Mutations in a nanobody designed against a Pseudomonadota glycosyltransferase

The target glycosyltransferase: MIFVTVGTTLPFDDLIRLVDEAVGCGAIQDKVICQIGHGAYQPRHCEFFHYSQSLSDYLDQADRVICHGGTGSTLDVVARGKKFVAVANPKGADDHQTQFLARLAKVVPILWTRELSEVLPLLARAENYRYQTAEVPSLADDLNGYIAQLGSEAV

The starting nanobody, numbered sequentially along its chain: QVQLQESGGGLVQSGGSLRLSCAASRNSPRLDIMGWYRQAPGNQRELVASISSYGNMLYVDSVKGRFTISRDIAENTVYLQMNSLNPEDTAVYYCKGILYEGVDEYDYWGKGTQVTVSS

All structures here are computed models, and all binding outcomes are predictions made from them, not measurements.

Variant 1. Y54R and V103A, compared with the starting design, produced much looser predicted binding. The binder's Tyr54, in CDR2, had rested against target Val107, and its Val103, in CDR3, against Thr98 and Gln99 of the same helical stretch. The variant could not be placed reliably on the target. Putting a charge beside a valine and trimming a hydrophobic contact were both plausible costs.

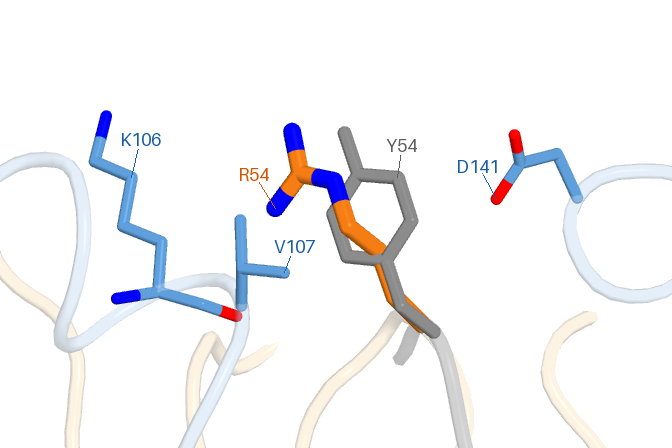
Y54R overlaid on the starting pose near target Lys106, Val107 and Asp141, with the old side chain gray, the new one orange and target residues blue. Throughout, dashed lines are the polar contacts of just the one model drawn; a bond that most other predictions lack is treated as absent in the text.

Variant 2. With S52R, G55M and V103Y, the binder was predicted to rank far below the starting design. Its Ser52 had hydrogen-bonded to the backbone of target Val107, while Gly55 only grazed target Gln132, Thr133 and Ala134. All three replacements added bulk, and no convincing complex emerged. Arginine was probably too long to reproduce the serine's close approach.

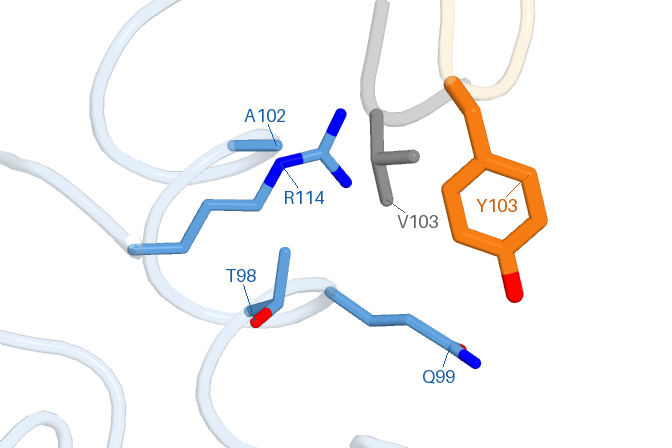
V103Y overlaid on the starting pose beside target Thr98, Gln99, Ala102 and Arg114.

Variant 3. When introduced into the starting binder, Y54L and V103G impaired predicted binding. Leu54 kept the contact with target Val107 and also reached Tyr146, as suits a nonpolar side chain. Gly103 gave up the valine's contacts with target Thr98 and Gln99 and merely brushed Arg114. The lost packing, glycine's flexibility or the missing aromatic ring could each have contributed.

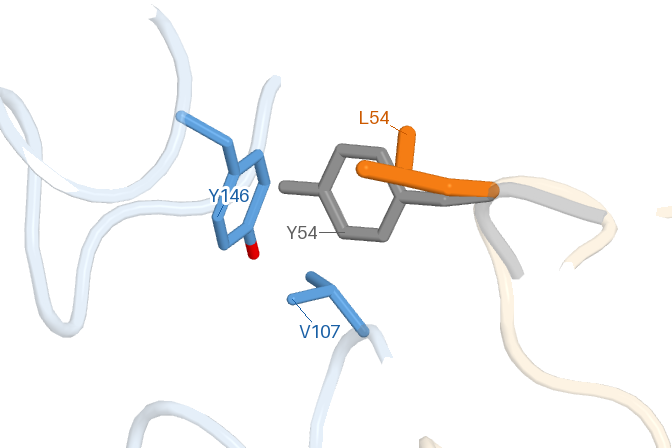
Y54L beside target Val107 and Tyr146, with the old binder superposed on the new pose.

Variant 4. Under Y54K and Y100F, the predicted interaction was strongly disfavoured, and the binding mode was uncertain. The binder's Tyr100, in CDR3, had lain against target Ala105 and Lys106, and phenylalanine removed only its hydroxyl. Lys54 was the more drastic change, putting a positive charge by target Val107 and its neighbour Lys106, though neither mutation was tested alone.

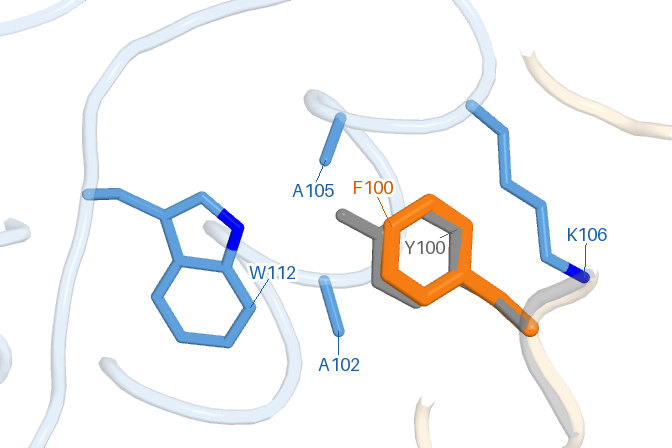
Y100F overlaid on the starting pose among target Ala102, Ala105, Lys106 and Trp112.

Variant 5. Y59T and V103A produced tighter predicted binding than the starting design, and this variant became the current lead. In CDR2, Thr59 kept the tyrosine's main-chain hydrogen bond to target Arg130, a bond that needs no particular side chain. Ala103 left target Thr98 and Gln99 and made a backbone hydrogen bond with Arg114, while the binder's Asp104 lost its salt bridge to that arginine. The smaller residue may have let CDR3 settle differently. Since V103A was tolerated here, Y54R became the likelier culprit in variant 1.

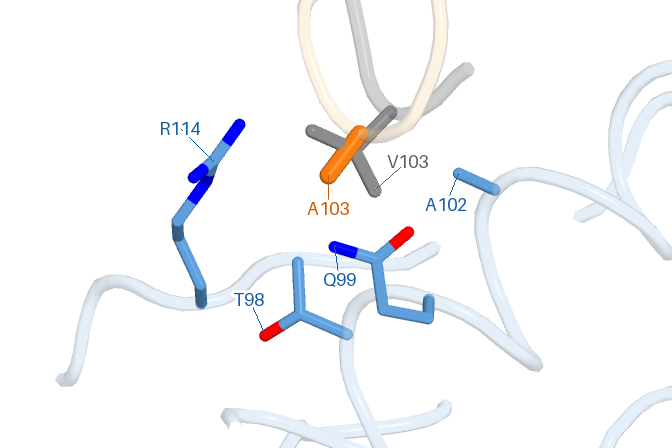
V103A with target Thr98, Gln99, Ala102 and Arg114.

Variant 6. With I33F and G102L, the binder was expected to rank far below the current lead. Its Ile33, in CDR1, had sat against target Pro109, and Gly102, in CDR3, had skimmed target Gln99 and Ala102. The modelling gave no dependable pose. Phenylalanine may have crowded the proline, or the loop may have needed the conformational freedom of glycine.

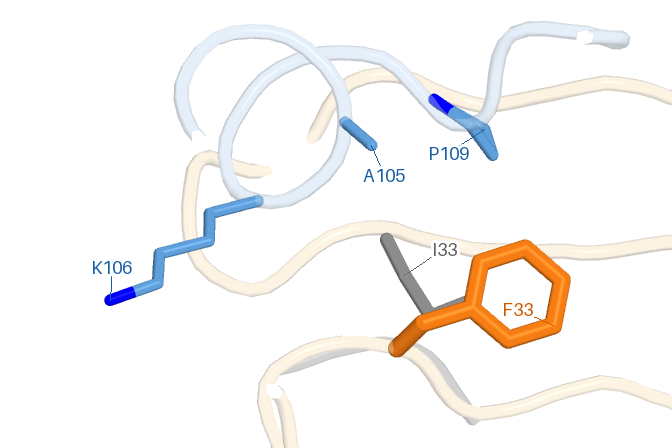
I33F overlaid on the lead's pose near target Ala105, Lys106 and Pro109.

Variant 7. When introduced into the current lead, D32F and Y54N severely impaired predicted binding, leaving no credible arrangement to inspect. The binder's Asp32, in CDR1, had touched target Lys106, and in this lead Tyr54 spanned target Lys106, Val107 and Tyr146. Phenylalanine removed a negative charge beside the lysine, and asparagine was probably too small and polar to cover what the ring had.

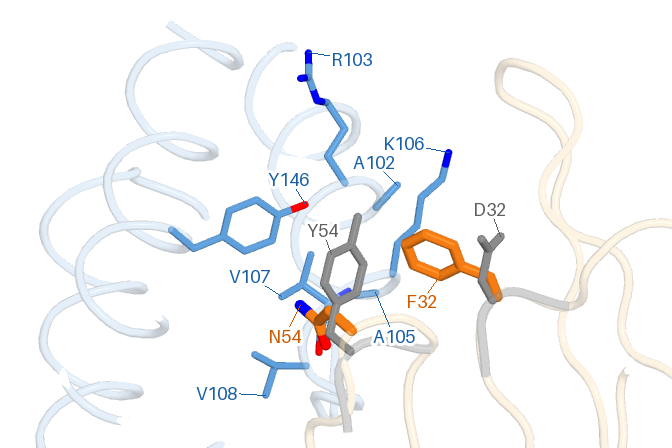
Y54N and D32F overlaid on the lead's pose around target Lys106, Val107 and Tyr146.

Variant 8. Under N56D and G102W, the modelled interaction was heavily disfavoured. The binder's Asn56, in CDR2, had hydrogen-bonded to the backbone of target Val107 while nestling against Val108 and Leu143. Aspartate lacks the amide's hydrogen-bond donor and would bring a charge into those nonpolar surroundings, while tryptophan put a large ring where CDR3 had no side chain. Without a trustworthy pose, both explanations remained conjecture.

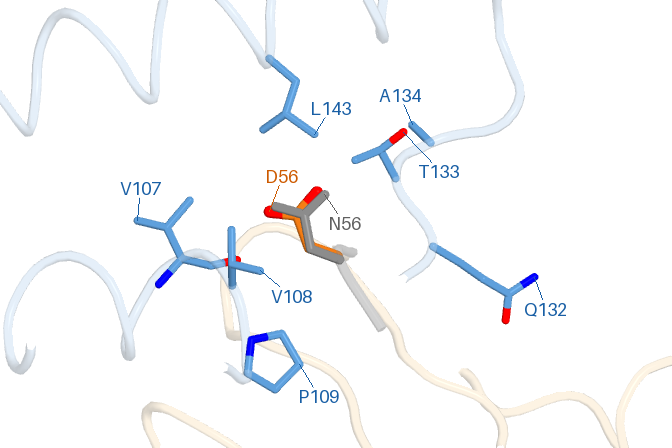
N56D overlaid on the lead's pose near target Val107, Val108, Ala134 and Leu143.

Variant 9. S53Y and N56T, compared with the current lead, produced far looser predicted binding and no well-defined complex. The binder's Ser53, in CDR2, had only just reached target Lys106, but a slight contact does not guarantee room for a tyrosine. Threonine at 56, branched and shorter than asparagine, may have been unable to reach the backbone of target Val107.

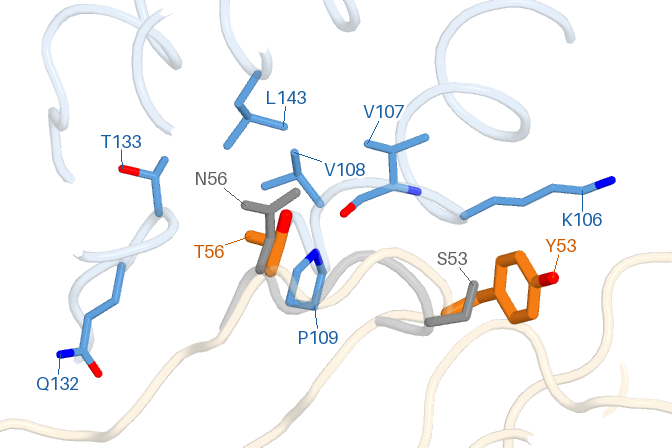
N56T and S53Y overlaid on the lead's pose near target Lys106, Val107, Val108 and Leu143.

Variant 10. With Y100V and A103D, the binder fell well below the current lead in the predictions and could not be positioned with confidence. In the lead, Tyr100 lay against target Ala105, Lys106 and Trp112 and hydrogen-bonded to the tryptophan. Valine offered neither that reach nor a polar group. Aspartate at 103 might have seemed a natural partner for target Arg114, but the existing bond there involved backbone and required no charge.

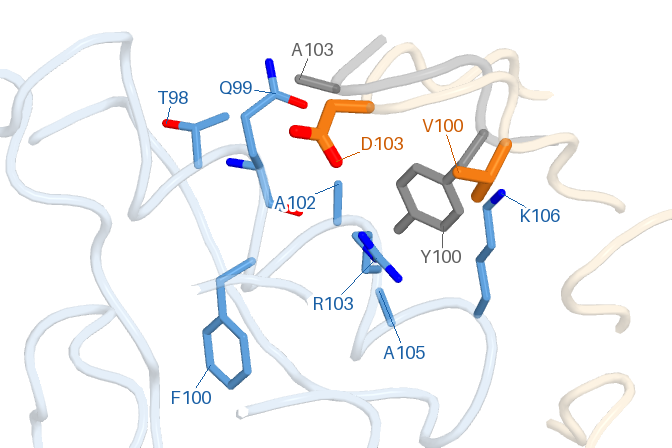
A103D and Y100V overlaid on the lead's pose beside target Thr98, Gln99, Ala102, Ala105 and Lys106.

Variant 11. When introduced into the current lead, Y54R and D104N sharply impaired predicted binding, and the pose was unresolved. The binder's Asp104, in CDR3, was by now only in marginal contact with target Arg114, so neutralising it removed little direct interaction. Suspicion fell more on Arg54, which replaced the ring lying across target Lys106, Val107 and Tyr146.

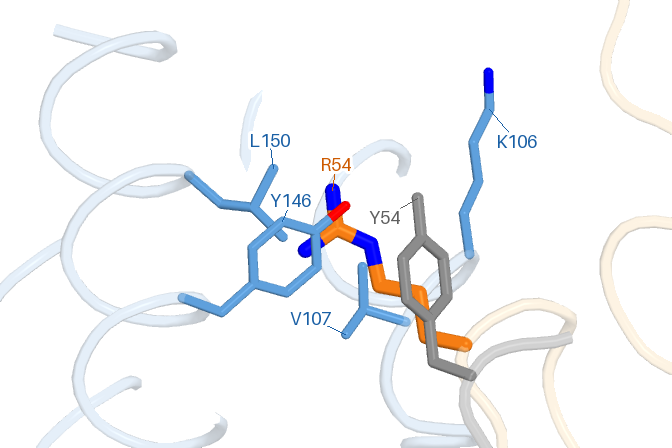
Y54R overlaid on the lead's pose among target Lys106, Val107, Tyr146 and Leu150.

Variant 12. Under I33V and S52D, the computed interaction was strongly disfavoured, with no reliable placement of the binder. Valine shortened the side chain that met target Pro109. Aspartate was probably the harsher change, since a carboxylate cannot donate a hydrogen bond as the Ser52 hydroxyl could, and it would be costly to bury against target Val107.

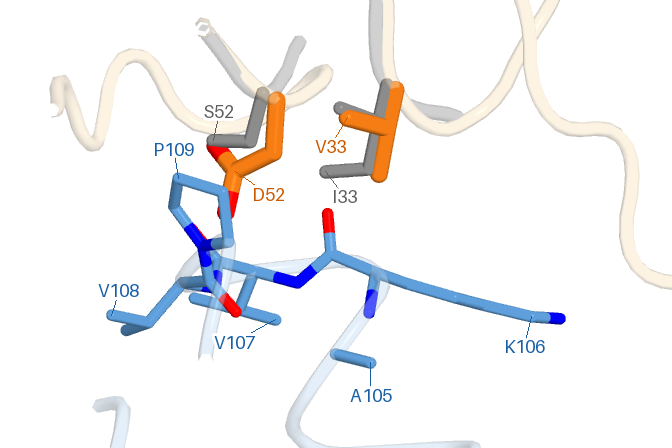
S52D and I33V overlaid on the lead's pose beside target Lys106, Val107, Val108 and Pro109.

Variant 13. Y54R and T59H produced much looser predicted binding than the current lead, again without an interpretable complex. Histidine should in principle have been able to keep the main-chain bond from binder position 59 to target Arg130. Arg54 had now fared badly with three different partner mutations, suggesting that a positive charge was ill suited to the patch around target Lys106 and Val107.

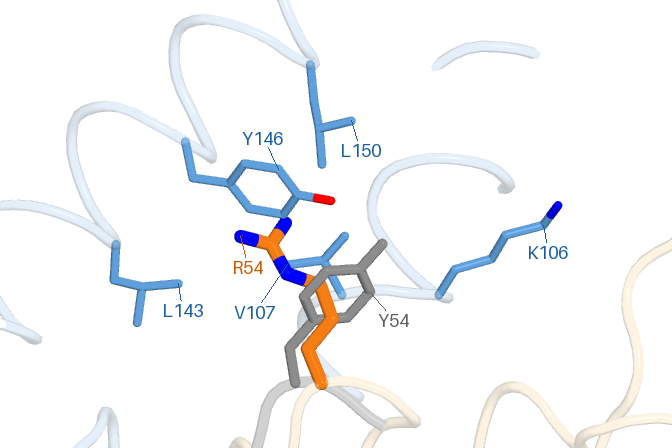
Y54R overlaid on the lead's pose near target Lys106, Val107, Leu143 and Tyr146.

Variant 14. With S52T and T59W, the binder was predicted to rank above the current lead, and replaced it. Thr52 kept the hydrogen bond to the backbone of target Val107 and, with an extra methyl group, spread its contacts across Lys106, Val107, Val108 and Pro109. Trp59 retained the main-chain bond to target Arg130 while leaning on Gln132 and hydrogen-bonding to it. The binder's Tyr100 also picked up target Ala102. Both mutations added contact while preserving an existing bond, so either could have driven the gain.

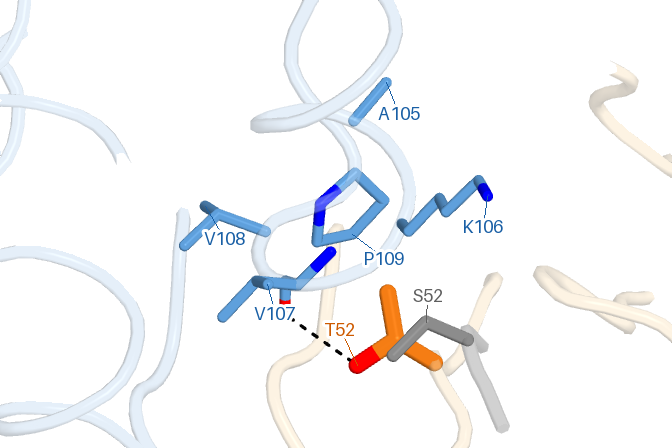
S52T with target Ala105, Lys106, Val107, Val108 and Pro109.

Variant 15. When introduced into the current lead, S50K and G102K greatly impaired predicted binding. Lys50, in CDR2, pressed against target Pro109, which the serine had scarcely reached, and Lys102, like the glycine, only skirted target Ala102. The binder's Asp61 gained contact with target Arg130, but its Ile33 lost Pro109 and its Asn56 lost Val108. The long lysine at 50 may have won its contact by displacing better-fitting neighbours.

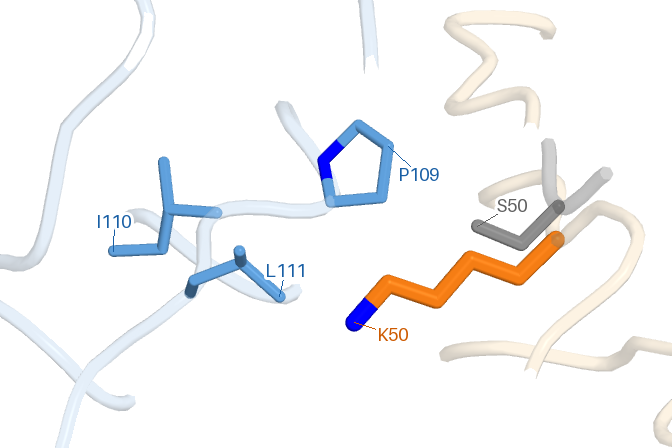
S50K beside target Pro109, Ile110 and Leu111.

Variant 16. Under S50N, G55N and E105Q, the predicted interaction was favoured, making this the current lead. Asn50 reached target Pro109 with a compact, neutral side chain, and the binder's Ile33 stayed in contact. Asn55 only grazed target Gln132 and Ala134, and Gln105, in CDR3, brushed target Trp112 where the glutamate had made no lasting contact. The binder's Asn56 gained target Thr133 and its Leu58 gained Arg130. CDR2 seemed to have seated more snugly, but no single mutation could be credited.

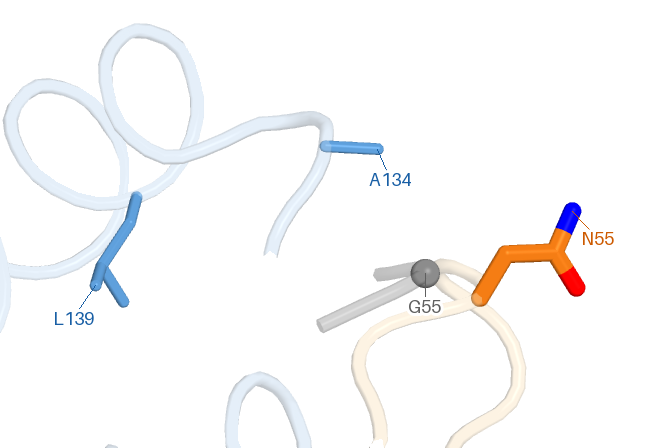
G55N near target Ala134 and Leu139.

Variant 17. T52S, N55G and W59Y, compared with the current lead, produced far looser predicted binding. The pose shifted, and none of the three positions held a steady contact. The hydrogen bonds from binder position 52 to target Val107 and from 59 to Arg130 and Gln132 disappeared, and the binder's Asn56 lost Val108 and Thr133. All three mutations restored starting residues, and the contacts did not explain why a combination that had once held its pose no longer did. Its fit may have depended on the rest of the sequence.

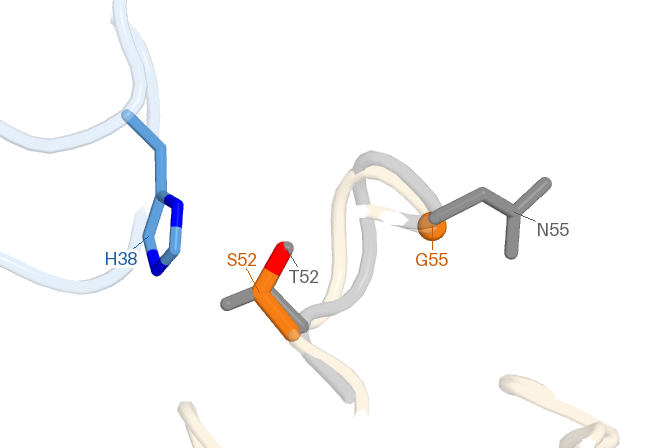
T52S and N55G with target His38, the old binder superposed on the new pose.

Variant 16 was the best design overall, carrying S50N, S52T, G55N, Y59W, V103A and E105Q relative to the start. It was predicted to bind far better than the starting nanobody, although its modelled interface was only moderately confident.

The final sequence: QVQLQESGGGLVQSGGSLRLSCAASRNSPRLDIMGWYRQAPGNQRELVANITSYNNMLWVDSVKGRFTISRDIAENTVYLQMNSLNPEDTAVYYCKGILYEGADQYDYWGKGTQVTVSS

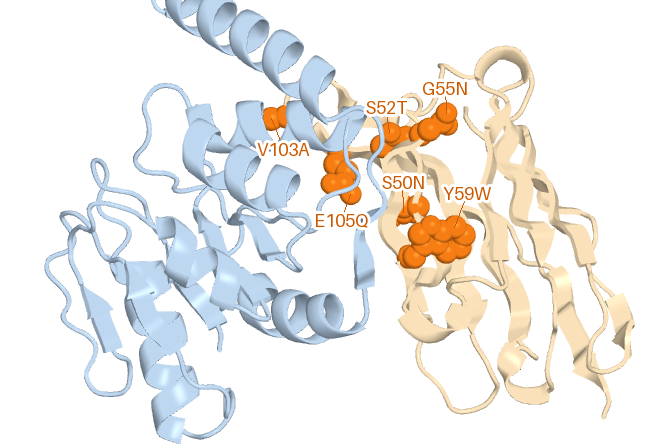
The whole final complex, with the target pale blue, the binder pale orange and the side chains that differ from the start as orange spheres.

The predictions favoured a binder that gripped two target segments, mainly through CDR2. At target Lys106 to Pro109, they favoured compact, neutral residues: Thr52 and Asn56 bonding to the Val107 backbone, and Asn50 and Ile33 against Pro109. Alongside these, Tyr54 covered Val107 and Asp32 met Lys106. Along target Asn128 to Gln132, the binder's Leu47, Met57, Trp59 and Asp61 made hydrogen bonds involving backbone. Leu58 supplied a hydrophobic side chain between target Pro109, Leu111 and Tyr131, and Asp61 an acidic partner for Lys83 and Arg130, though neither was varied. Position 59 accepted threonine or tryptophan, the latter also engaging target Gln132. In CDR3, the predictions favoured Tyr100, with its ring and hydroxyl against the target helix and Trp112, and a small alanine at 103 beside Arg114.

The predictions went against charged residues at binder positions 50, 52, 54 and 56, against every replacement tried for Tyr54, Tyr100 or Gly102, and against large aromatics at 32, 33, 53 and 103. Because mutations always came in groups, these are tendencies, with the most consistent evidence for keeping Tyr54.